A tryptophan on a strand marks one edge of this binding site on a PadR family transcriptional regulator. Nearby, a helical surface mixes tyrosines and a leucine with charged side chains. The binder is an antibody Fv, with chains VH and VL. Every structure here is computed, and every verdict on binding comes from a prediction of the interface rather than a measurement.

Target sequence: MAKSTTLLQGTLDLLILHSLGRGPLHGYAIAQTIHLLSDEVLTVEEGSLYPALYRLELDGALSSSWGLSENNRKAKYYEITRRGRKLIADQHQAWDRLSAAVDRVLARQPQ

Starting binder: VH: QVQLVQSGAEVKKPGASVKVSCKASGYTDDDYYNSWVRQAPGQGLEWMGVINSSGNTHYAQKLQGRVTMTTDTSTSTAYMELRSLRSDDTAVYYCARADNGEGGVWGQGTTVTVSS VL: DIQMTQSPSSLSASVGDRVTITCRASEDVYGMLSWYQQKPGKAPKLLIYAADKLVTGVPSRFSGSGSGTDFTLTISSLQPEDFATYYCQQVFLPSTFGQGTKLEIK

Predicted starting complex, target first:
């Protein structure tokens, strides 16, 4: 099992947006959600996570606010926007097409 | 190499507006951000706001309601308009652009002087 | 807004010295921190992004470190061209700069 998995560009965005489908989370909780939902296969490091959150917030897919974490420390919470929910649908559809195409290549013999 | 060229110096009276342009040349990516930063004489840098290539903006709270940032992708030009000018808006106004997402290219600055 | 406090406000050093400048954030910025150099009459120049990543073309004598709320810019062997004012910037939205550190060469 890979201890660190490099994600394709754009895949992390989809996973972040999906993790926020049930309400706001701070960054560590987003990373934990992705880790747990992937049966601990995907580990999202701070150096990948926060640049993606910045980009998504600037694009209008997320909004943020400060709140208290489970440890009573200030943490920045992220919430998916209406634009973010539309982006999930678009990116999920694109992922389905990509993954199906990859599966077809892997299932066929080179000639 | 990307270069950012800003519009020329402006002298304005209190209550007027100013609109500064920032044209990118050399390389233009559809996924970029333009930040605006100002510096009053003898003072430090003050972040004003940011706009991405899709026109989404975030402004400093102090300037909310007085600033509008826009972009024109057909001319690779970003704009910053500051309204209801006051004497303490006298500053050099810089635009900066994320270079391949790394954030390293700055315009030459535009001096805006607000005096009665 | 996250406040950024730099120390010292100014310092003097000799060519060849190792210089450190610190930056403290009022809240955790999760490594989303940049360092800039500005010479008189010029636009700022980005040196370091993401706390410790050196911009291509910046001399390797510059380095960044830190996490959480405490960050450091280090110049390992000061050169005459390093006379400038240095700023840190946290890049969450809304972004803020530190007040600056003026470095004078003896």
């Amino acid at each position: 099992m890979a201890k660190s998995t490099t994600l394709l560009q754009g895949t992390l965005d989809l996973l972040i947006l999906h993790s926020l489908g049930r309400g706001p989370l701070h960054g560590y909780a987003i990373a934990q959600t992705i880790h747990l939902l992937s049966d601990e296969v995907l580990t999202v490091e701070e150096g990948s996570l926060y640049p993606a959150l910045y980009r998504l917030e600037l694009d209008g897919a997320l909004s943020s606010s400060w709140g208290l974490s489970e440890n009573n420390r200030k943490a920045k919470y992220y919430e998916i926007t209406r634009r973010g929910r539309k982006l999930i649908a678009d990116q999920h559809q694109a992922w389905d097409r990509l993954s199906a195409a990859v599966d077809r290549v892997l299932a066929r013999q080179p000639q | 190499q990307v270069q950012l060229v800003q519009s020329g110096a402006e002298v304005k009276k209190p209550g007027a507006s100013v609109k500064v342009s920032c044209k990118a040349s050399g390389y233009t990516d559809d996924d970029y951000y333009n930040s605006w930063v100002r510096q009053a004489p003898g003072q430090g840098l003050e972040w004003m706001g940011v706009i991405n290539s899709s026109g989404n903006t975030h402004y400093a709270q102090k300037l909310q309601g007085r600033v509008t940032m826009t972009t024109d992708t057909s001319t690779s030009t970003a704009y910053m308009e500051l309204r209801s000018l006051r004497s303490d808006d006298t500053a050099v106004y810089y635009c900066a652009r994320a270079d391949n997402g790394e954030g390293g290219v700055w315009g030459q600055g535009t001096t805006v002087t607000v005096s009665s | 807004d996250i406040q950024m406090t730099q120390s010292p406000s100014s310092l003097s050093a000799s060519v060849g010295d190792r210089v450190t400048i610190t930056c403290r954030a009022s809240e955790d910025v999760y490594g989303m921190l940049s360092w800039y150099q500005q010479k008189p009459g010029k636009a700022p120049k980005l040196l370091i992004y993401a706390a410790d990543k050196l911009v291509t073309g910046v001399p390797s004598r510059f380095s960044g470190s830190g996490s959480g709320t405490d960050f450091t810019l280090t110049i390992s062997s000061l050169q005459p061209e390093d006379f400038a004012t240095y700023y840190c910037q946290q890049v969450f939205l809304p972004s803020t700069f530190g007040q600056g550190t003026k470095l004078e060469i003896k």

Numbering runs sequentially along each chain. Binder residues carry a VH or VL label, and unlabelled residues belong to the target.

At the start, VH gathers around L58 and D59, while VL stretches from Y50 and Y54 to the strand residues W66, K74 and K76. Each mutant is built from and compared with the best design so far, called the reference.

## Mutant 1: VL 27, 30 and 91

Three VL substitutions, E to D at position 27, Y to N at position 30 and V to P at position 91, are predicted to weaken binding. In the reference, VL E27 lies against W66 and forms a salt bridge with K74, VL Y30 rests on Y50, and VL V91 grazes Y54. The mutant cannot be placed reliably. Shorter side chains may fall short of their partners, and proline may distort the loop, but these effects cannot be separated.

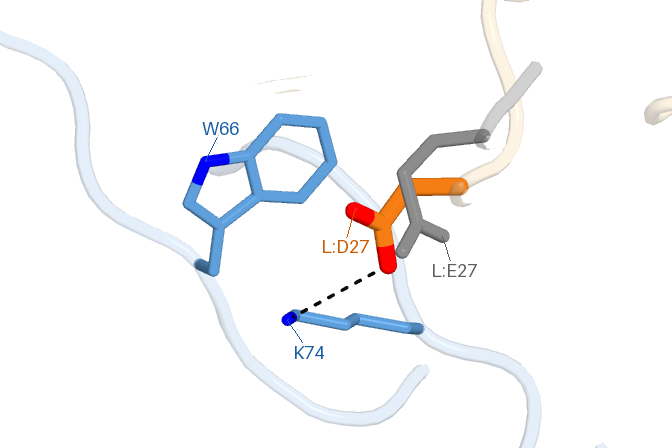
VL E to D at position 27 near target W66 and K74, with the old side chain gray, the new one orange and the target's residues blue. Throughout, dashed lines are the polar contacts of just the one model drawn; only those that persist from model to model count as bonds in the text.

## Mutant 2: VH 56

The binder is modified by N to K at VH position 56, and its predicted affinity falls. This CDR-H2 asparagine sits against D59 and hydrogen bonds to its backbone. With lysine, no dependable binding arrangement emerges. A positive charge beside an aspartate looks attractive, but a long, flexible side chain may be a poor substitute for a compact amide.

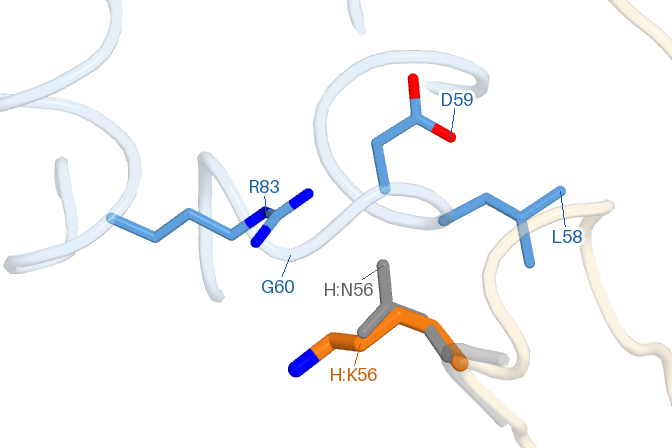
VH N to K at position 56, with target L58, D59, G60 and R83.

## Mutant 3: VL 30

Against the reference, Y to H at VL position 30 is predicted to bind better. The tyrosine in CDR-L1 only leans on Y50, whereas histidine contacts both Y50 and E46 and hydrogen bonds to each. Its small polar ring seems to suit this spot, even though VL D28 now sits near the like charge of E46. This mutant becomes the reference.

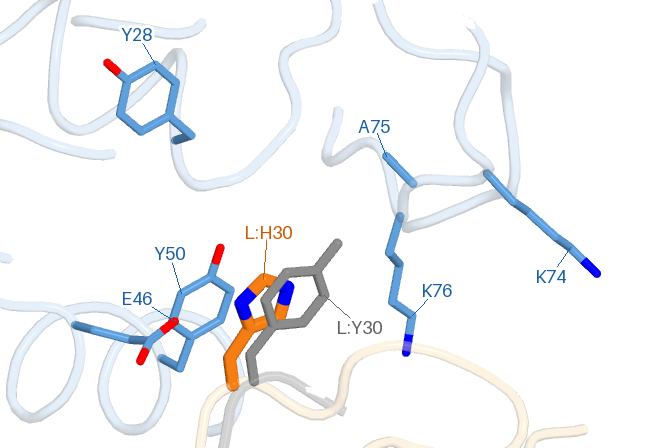
VL Y to H at position 30, with target residues including E46, Y50 and K76.

## Mutant 4: VL 93

L to Y at VL position 93 weakens predicted binding sharply. The CDR-L3 leucine nestles among Y54, E57 and L58, while its backbone hydrogen bonds to K76. The tyrosine mutant has no trustworthy placement, which suggests that a large, rigid ring is hard to accommodate here.

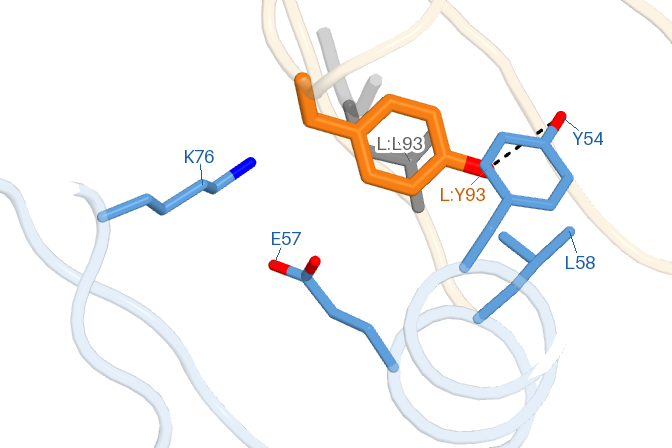
VL L to Y at position 93, with target Y54, E57, L58 and K76.

## Mutant 5: VH 33 and VL 92

With Y to D at VH position 33 and F to V at VL position 92, predicted affinity falls steeply. VH Y33 in CDR-H1 covers L58, and VL F92 in CDR-L3 meets Y50. Without these rings, the model cannot settle on a complex. Losing hydrophobic contact on both chains is a plausible cause, though either substitution could dominate.

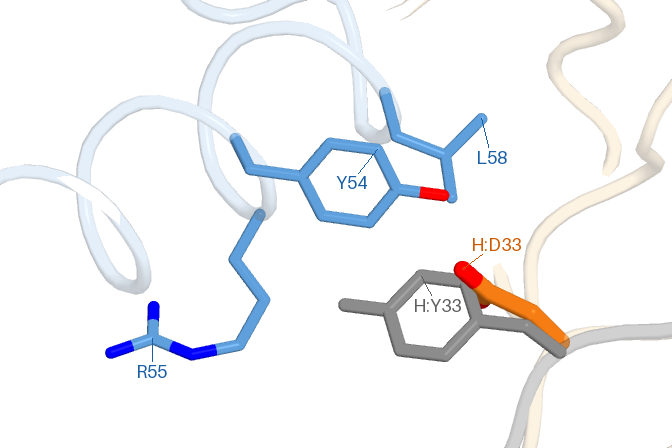
VH Y to D at position 33, with the mutant laid onto the earlier design's pose near target Y54, R55 and L58.

## Mutant 6: VH 33 and 56, VL 93

The mutant combining Y to G at VH position 33, N to M at VH position 56 and L to I at VL position 93 is predicted to bind less well. Neither new VH residue holds a steady contact, so their predecessors' links to L58 and the D59 backbone disappear. VL I93 keeps E57 and the backbone bond to K76, but loses Y54 and L58. A new contact between VL F92 and K76 apparently fails to compensate.

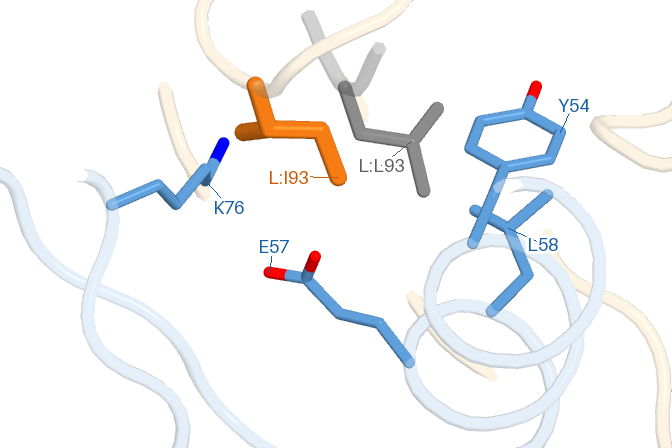
VL L to I at position 93, with target Y54, E57, L58 and K76.

## Mutant 7: VH 56 and VL 93

N to T at VH position 56 and L to M at VL position 93 together weaken predicted binding. Methionine preserves the leucine's contacts. Threonine, however, only brushes L58, D59 and G60, giving up the bond to the D59 backbone, and VH N52 slips off L58. The visible losses are in CDR-H2, although the substitutions are not tested separately.

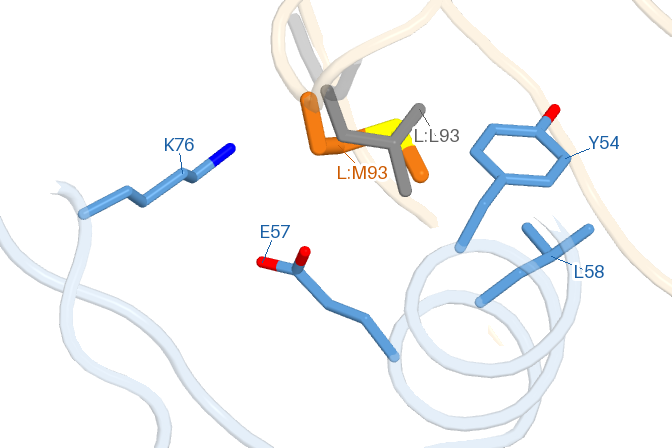
VL L to M at position 93, with target Y54, E57, L58 and K76.

## Mutant 8: VH 33 and VL 93

Y to I at VH position 33 and L to V at VL position 93 alter the binder, and its predicted affinity drops a long way. VH I33 still meets L58. VL V93 retains Y54 and the backbone bond to K76 but no longer reaches E57 or L58. Smaller side chains may cover the helix less fully, though the contacts only partly explain so large a drop.

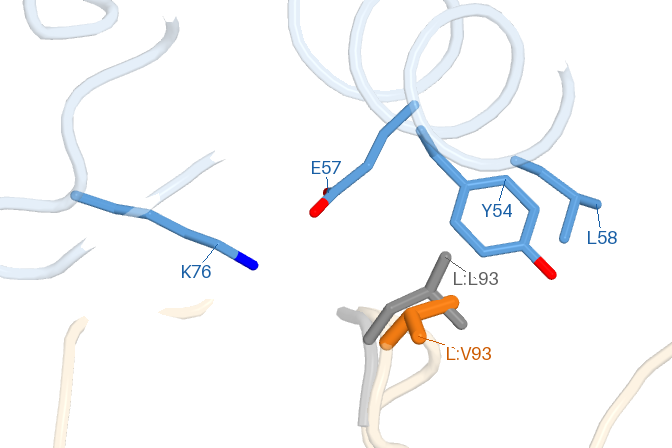
VL L to V at position 93, with target Y54, E57, L58 and K76.

## Mutant 9: VH 54 and 101

Compared with the reference, S to E at VH position 54 plus G to Y at VH position 101 is predicted to bind better. Neither original residue has a steady target contact. The CDR-H2 glutamate now forms a salt bridge with R83, while the CDR-H3 tyrosine finds no stable partner. The charge pair is the likelier explanation, but it is not isolated. Both substitutions enter the reference.

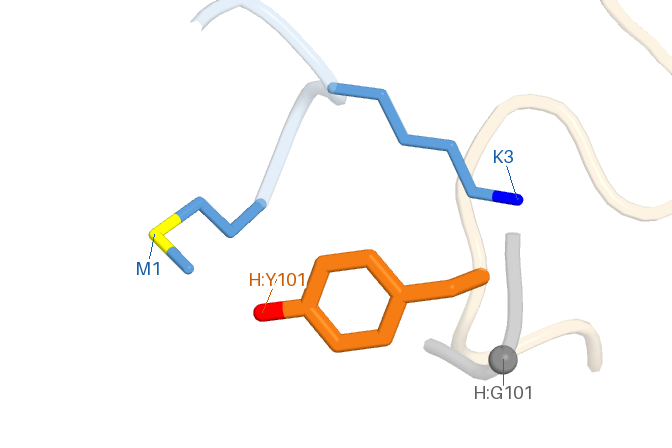
VH G to Y at position 101, with target M1 and K3.

## Mutant 10: VL 30

H to Y at VL position 30 greatly weakens predicted binding. Restoring tyrosine keeps contact with Y50 but removes the hydrogen bonds to E46 and Y50, and VL M32 loses touch with Y54. VL F92 gains K76, and VL D28 is no longer close to E46, yet neither seems to offset the loss. Histidine is thus favored in both backgrounds.

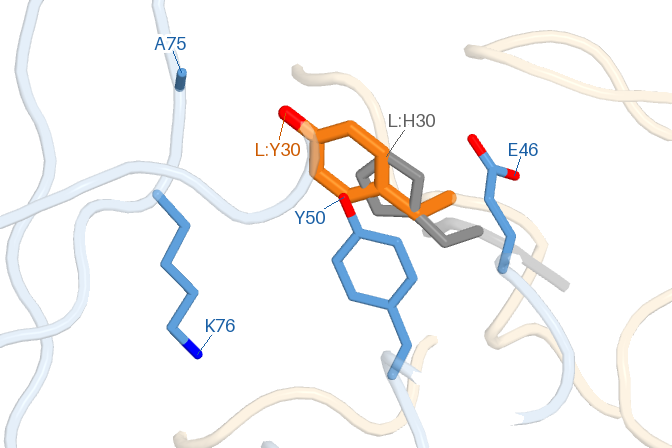
VL H to Y at position 30, with target E46, Y50, A75 and K76.

## Mutant 11: VH 52 and 102

When VH takes N to H at position 52 and E to V at position 102, predicted affinity falls. VH H52 touches D59 without the asparagine's hydrogen bond. VH N56 switches its bond from the backbone of D59 to that of L58, and VH D31 ends up near the like charge of D59. VH position 102 has no steady contact either way, so disruption around D59 is the more apparent cause.

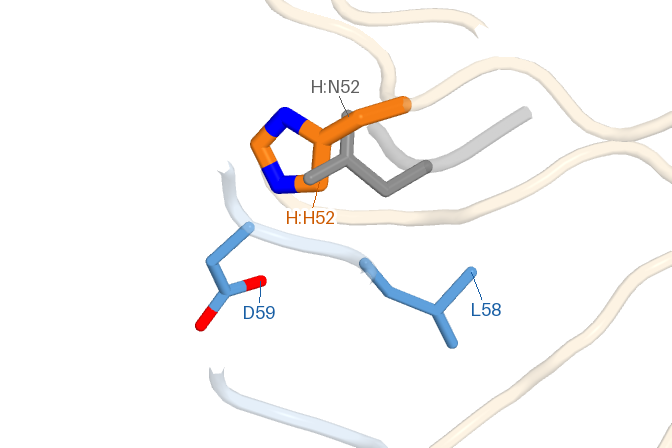
VH N to H at position 52, with target L58 and D59.

## Mutant 12: VH 29 and 57

Set beside the reference, the mutant with D to F at VH position 29 and T to A at VH position 57 is predicted to bind better. Neither position contacts the target steadily, before or after. Elsewhere, VH Y33 gains contact with D59, VH H58 hydrogen bonds to the L58 backbone, and VH N100 meets P51. The effect looks indirect, perhaps through loop shape. Both substitutions are carried forward.

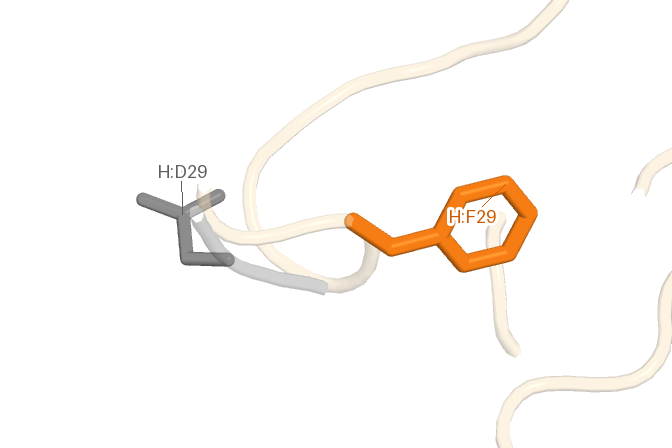
VH D to F at position 29, with no target residue close enough to be drawn.

## Mutant 13: VL 32 and 93

M to V at VL position 32 and L to Y at VL position 93 are expected to weaken binding severely. VL M32 spans Y50, P51 and Y54, and VL L93 lies against Y54, E57 and L58. The mutant's placement is uncertain. Since VL Y93 is already damaging alone, this says little about the valine.

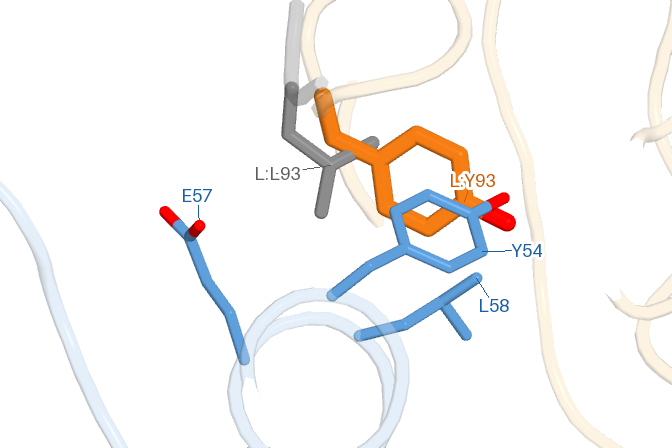
VL L to Y at position 93, with the mutant laid onto the earlier design's pose near target Y54, E57 and L58.

## Mutant 14: VH 51 and VL 91

With I to F at VH position 51 and V to A at VL position 91, predicted affinity holds about steady. VH position 51 only skims L58 with either residue. Alanine loosens contact with Y54, while VH Y101 now meets that ring. VH H58 loses its bond to the L58 backbone, and VH N100 leaves P51. Gains and losses may cancel, and the reference stays.

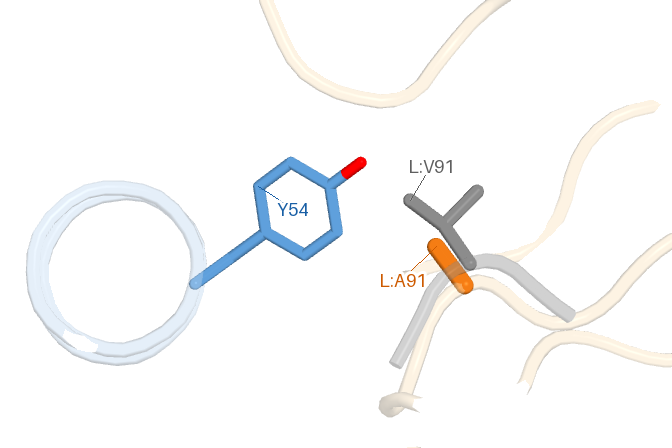
VL V to A at position 91, with target Y54.

## Mutant 15: VL 92

Relative to the reference, F to L at VL position 92 is predicted to be roughly equivalent. Phenylalanine rests on Y50, whereas leucine makes only glancing contact with Y50, K76 and Y78. The ring appears dispensable here, at least when a sizeable hydrophobic side chain replaces it. The reference keeps phenylalanine.

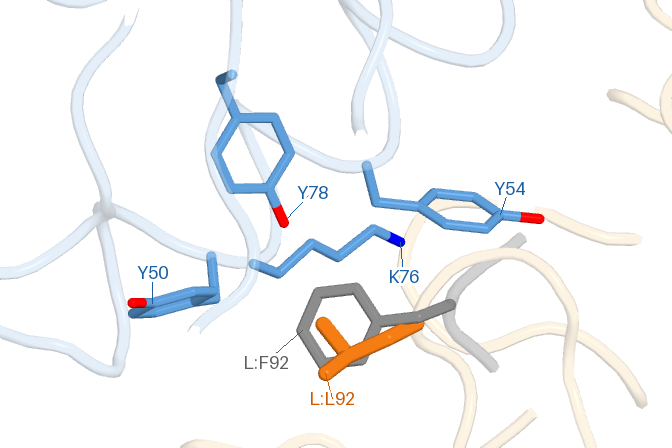
VL F to L at position 92, with target Y50, Y54, K76 and Y78.

## Mutant 16: VH 33 and VL 93

Y to M at VH position 33 and L to W at VL position 93 weaken predicted binding drastically, and no reliable complex emerges. VH Y33 covers L58 and hydrogen bonds to D59, a dual role that methionine is poorly equipped for. Tryptophan brings another large ring to the leucine's place among Y54, E57 and L58. Either could be responsible.

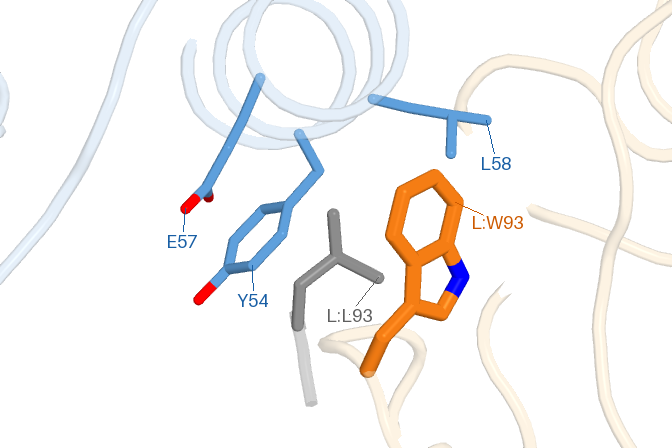
VL L to W at position 93, with target Y54, E57 and L58.

## Mutant 17: VH 98, VL 91 and 93

The binder takes A to V at VH position 98, V to S at VL position 91 and L to D at VL position 93, and its predicted affinity rises. VH V98 comes just within reach of Y54, while VL S91 touches it more lightly than valine does. VL D93 gives up the leucine's helix contacts for the strands, hydrogen bonding to W66 and forming a salt bridge with K76.

VL F92 gains W66 and takes over the backbone bond to K76, and VH Y101 meets Y54. VH H58 loses its bonds to the target backbone, and VH N100 leaves P51. The new polar contacts plausibly outweigh these losses, though no substitution can be credited alone. All three are kept.

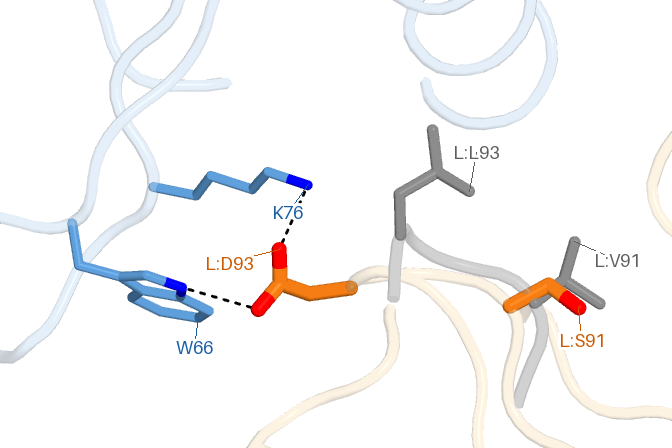
VL L to D at position 93 and V to S at position 91, with the old binder laid onto the new pose near target W66 and K76.

## What this target wants

Mutant 17 is the best design overall, with a confidently modelled interface and predicted binding far better than the start. It carries the substitutions from mutants 3, 9, 12 and 17.

Final binder: VH: QVQLVQSGAEVKKPGASVKVSCKASGYTFDDYYNSWVRQAPGQGLEWMGVINSEGNAHYAQKLQGRVTMTTDTSTSTAYMELRSLRSDDTAVYYCARVDNYEGGVWGQGTTVTVSS VL: DIQMTQSPSSLSASVGDRVTITCRASEDVHGMLSWYQQKPGKAPKLLIYAADKLVTGVPSRFSGSGSGTDFTLTISSLQPEDFATYYCQQSFDPSTFGQGTKLEIK

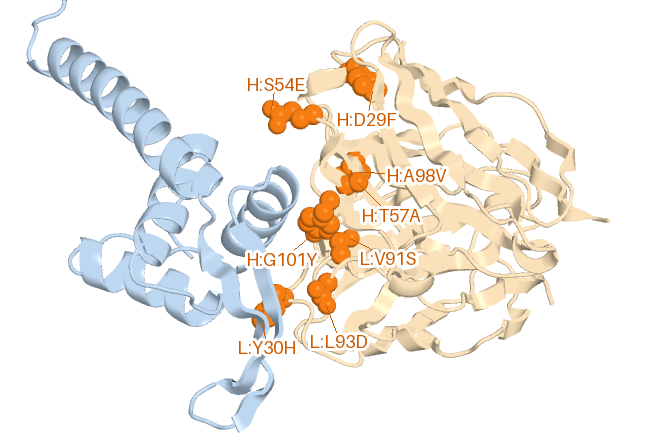
The whole final complex, with the target pale blue, the binder pale orange and side chains that differ from the start as orange spheres.

The predictions favor hydrophobic cover over the helix. VH Y33, V50 and H58 surround L58, while VH Y101 and VL M32 meet Y54. Tyrosine at VH 33 and asparagine at VH 52 also hydrogen bond to D59. VL 92 accepted either phenylalanine or leucine when tested.

Around that center, they favor well-matched polar groups. The clearest case is histidine at VL 30, facing E46 and Y50. Acids at VH 54, VL 27 and VL 93 pair with R83, K74 and K76 respectively, although none is tested alone.

The predictions argue against large aromatic rings at VL 93, tyrosine at VL 30 and lysine at VH 56. Every mutant replacing VH Y33, N52 or N56 fares worse, usually with other substitutions present, so these are best changed with caution.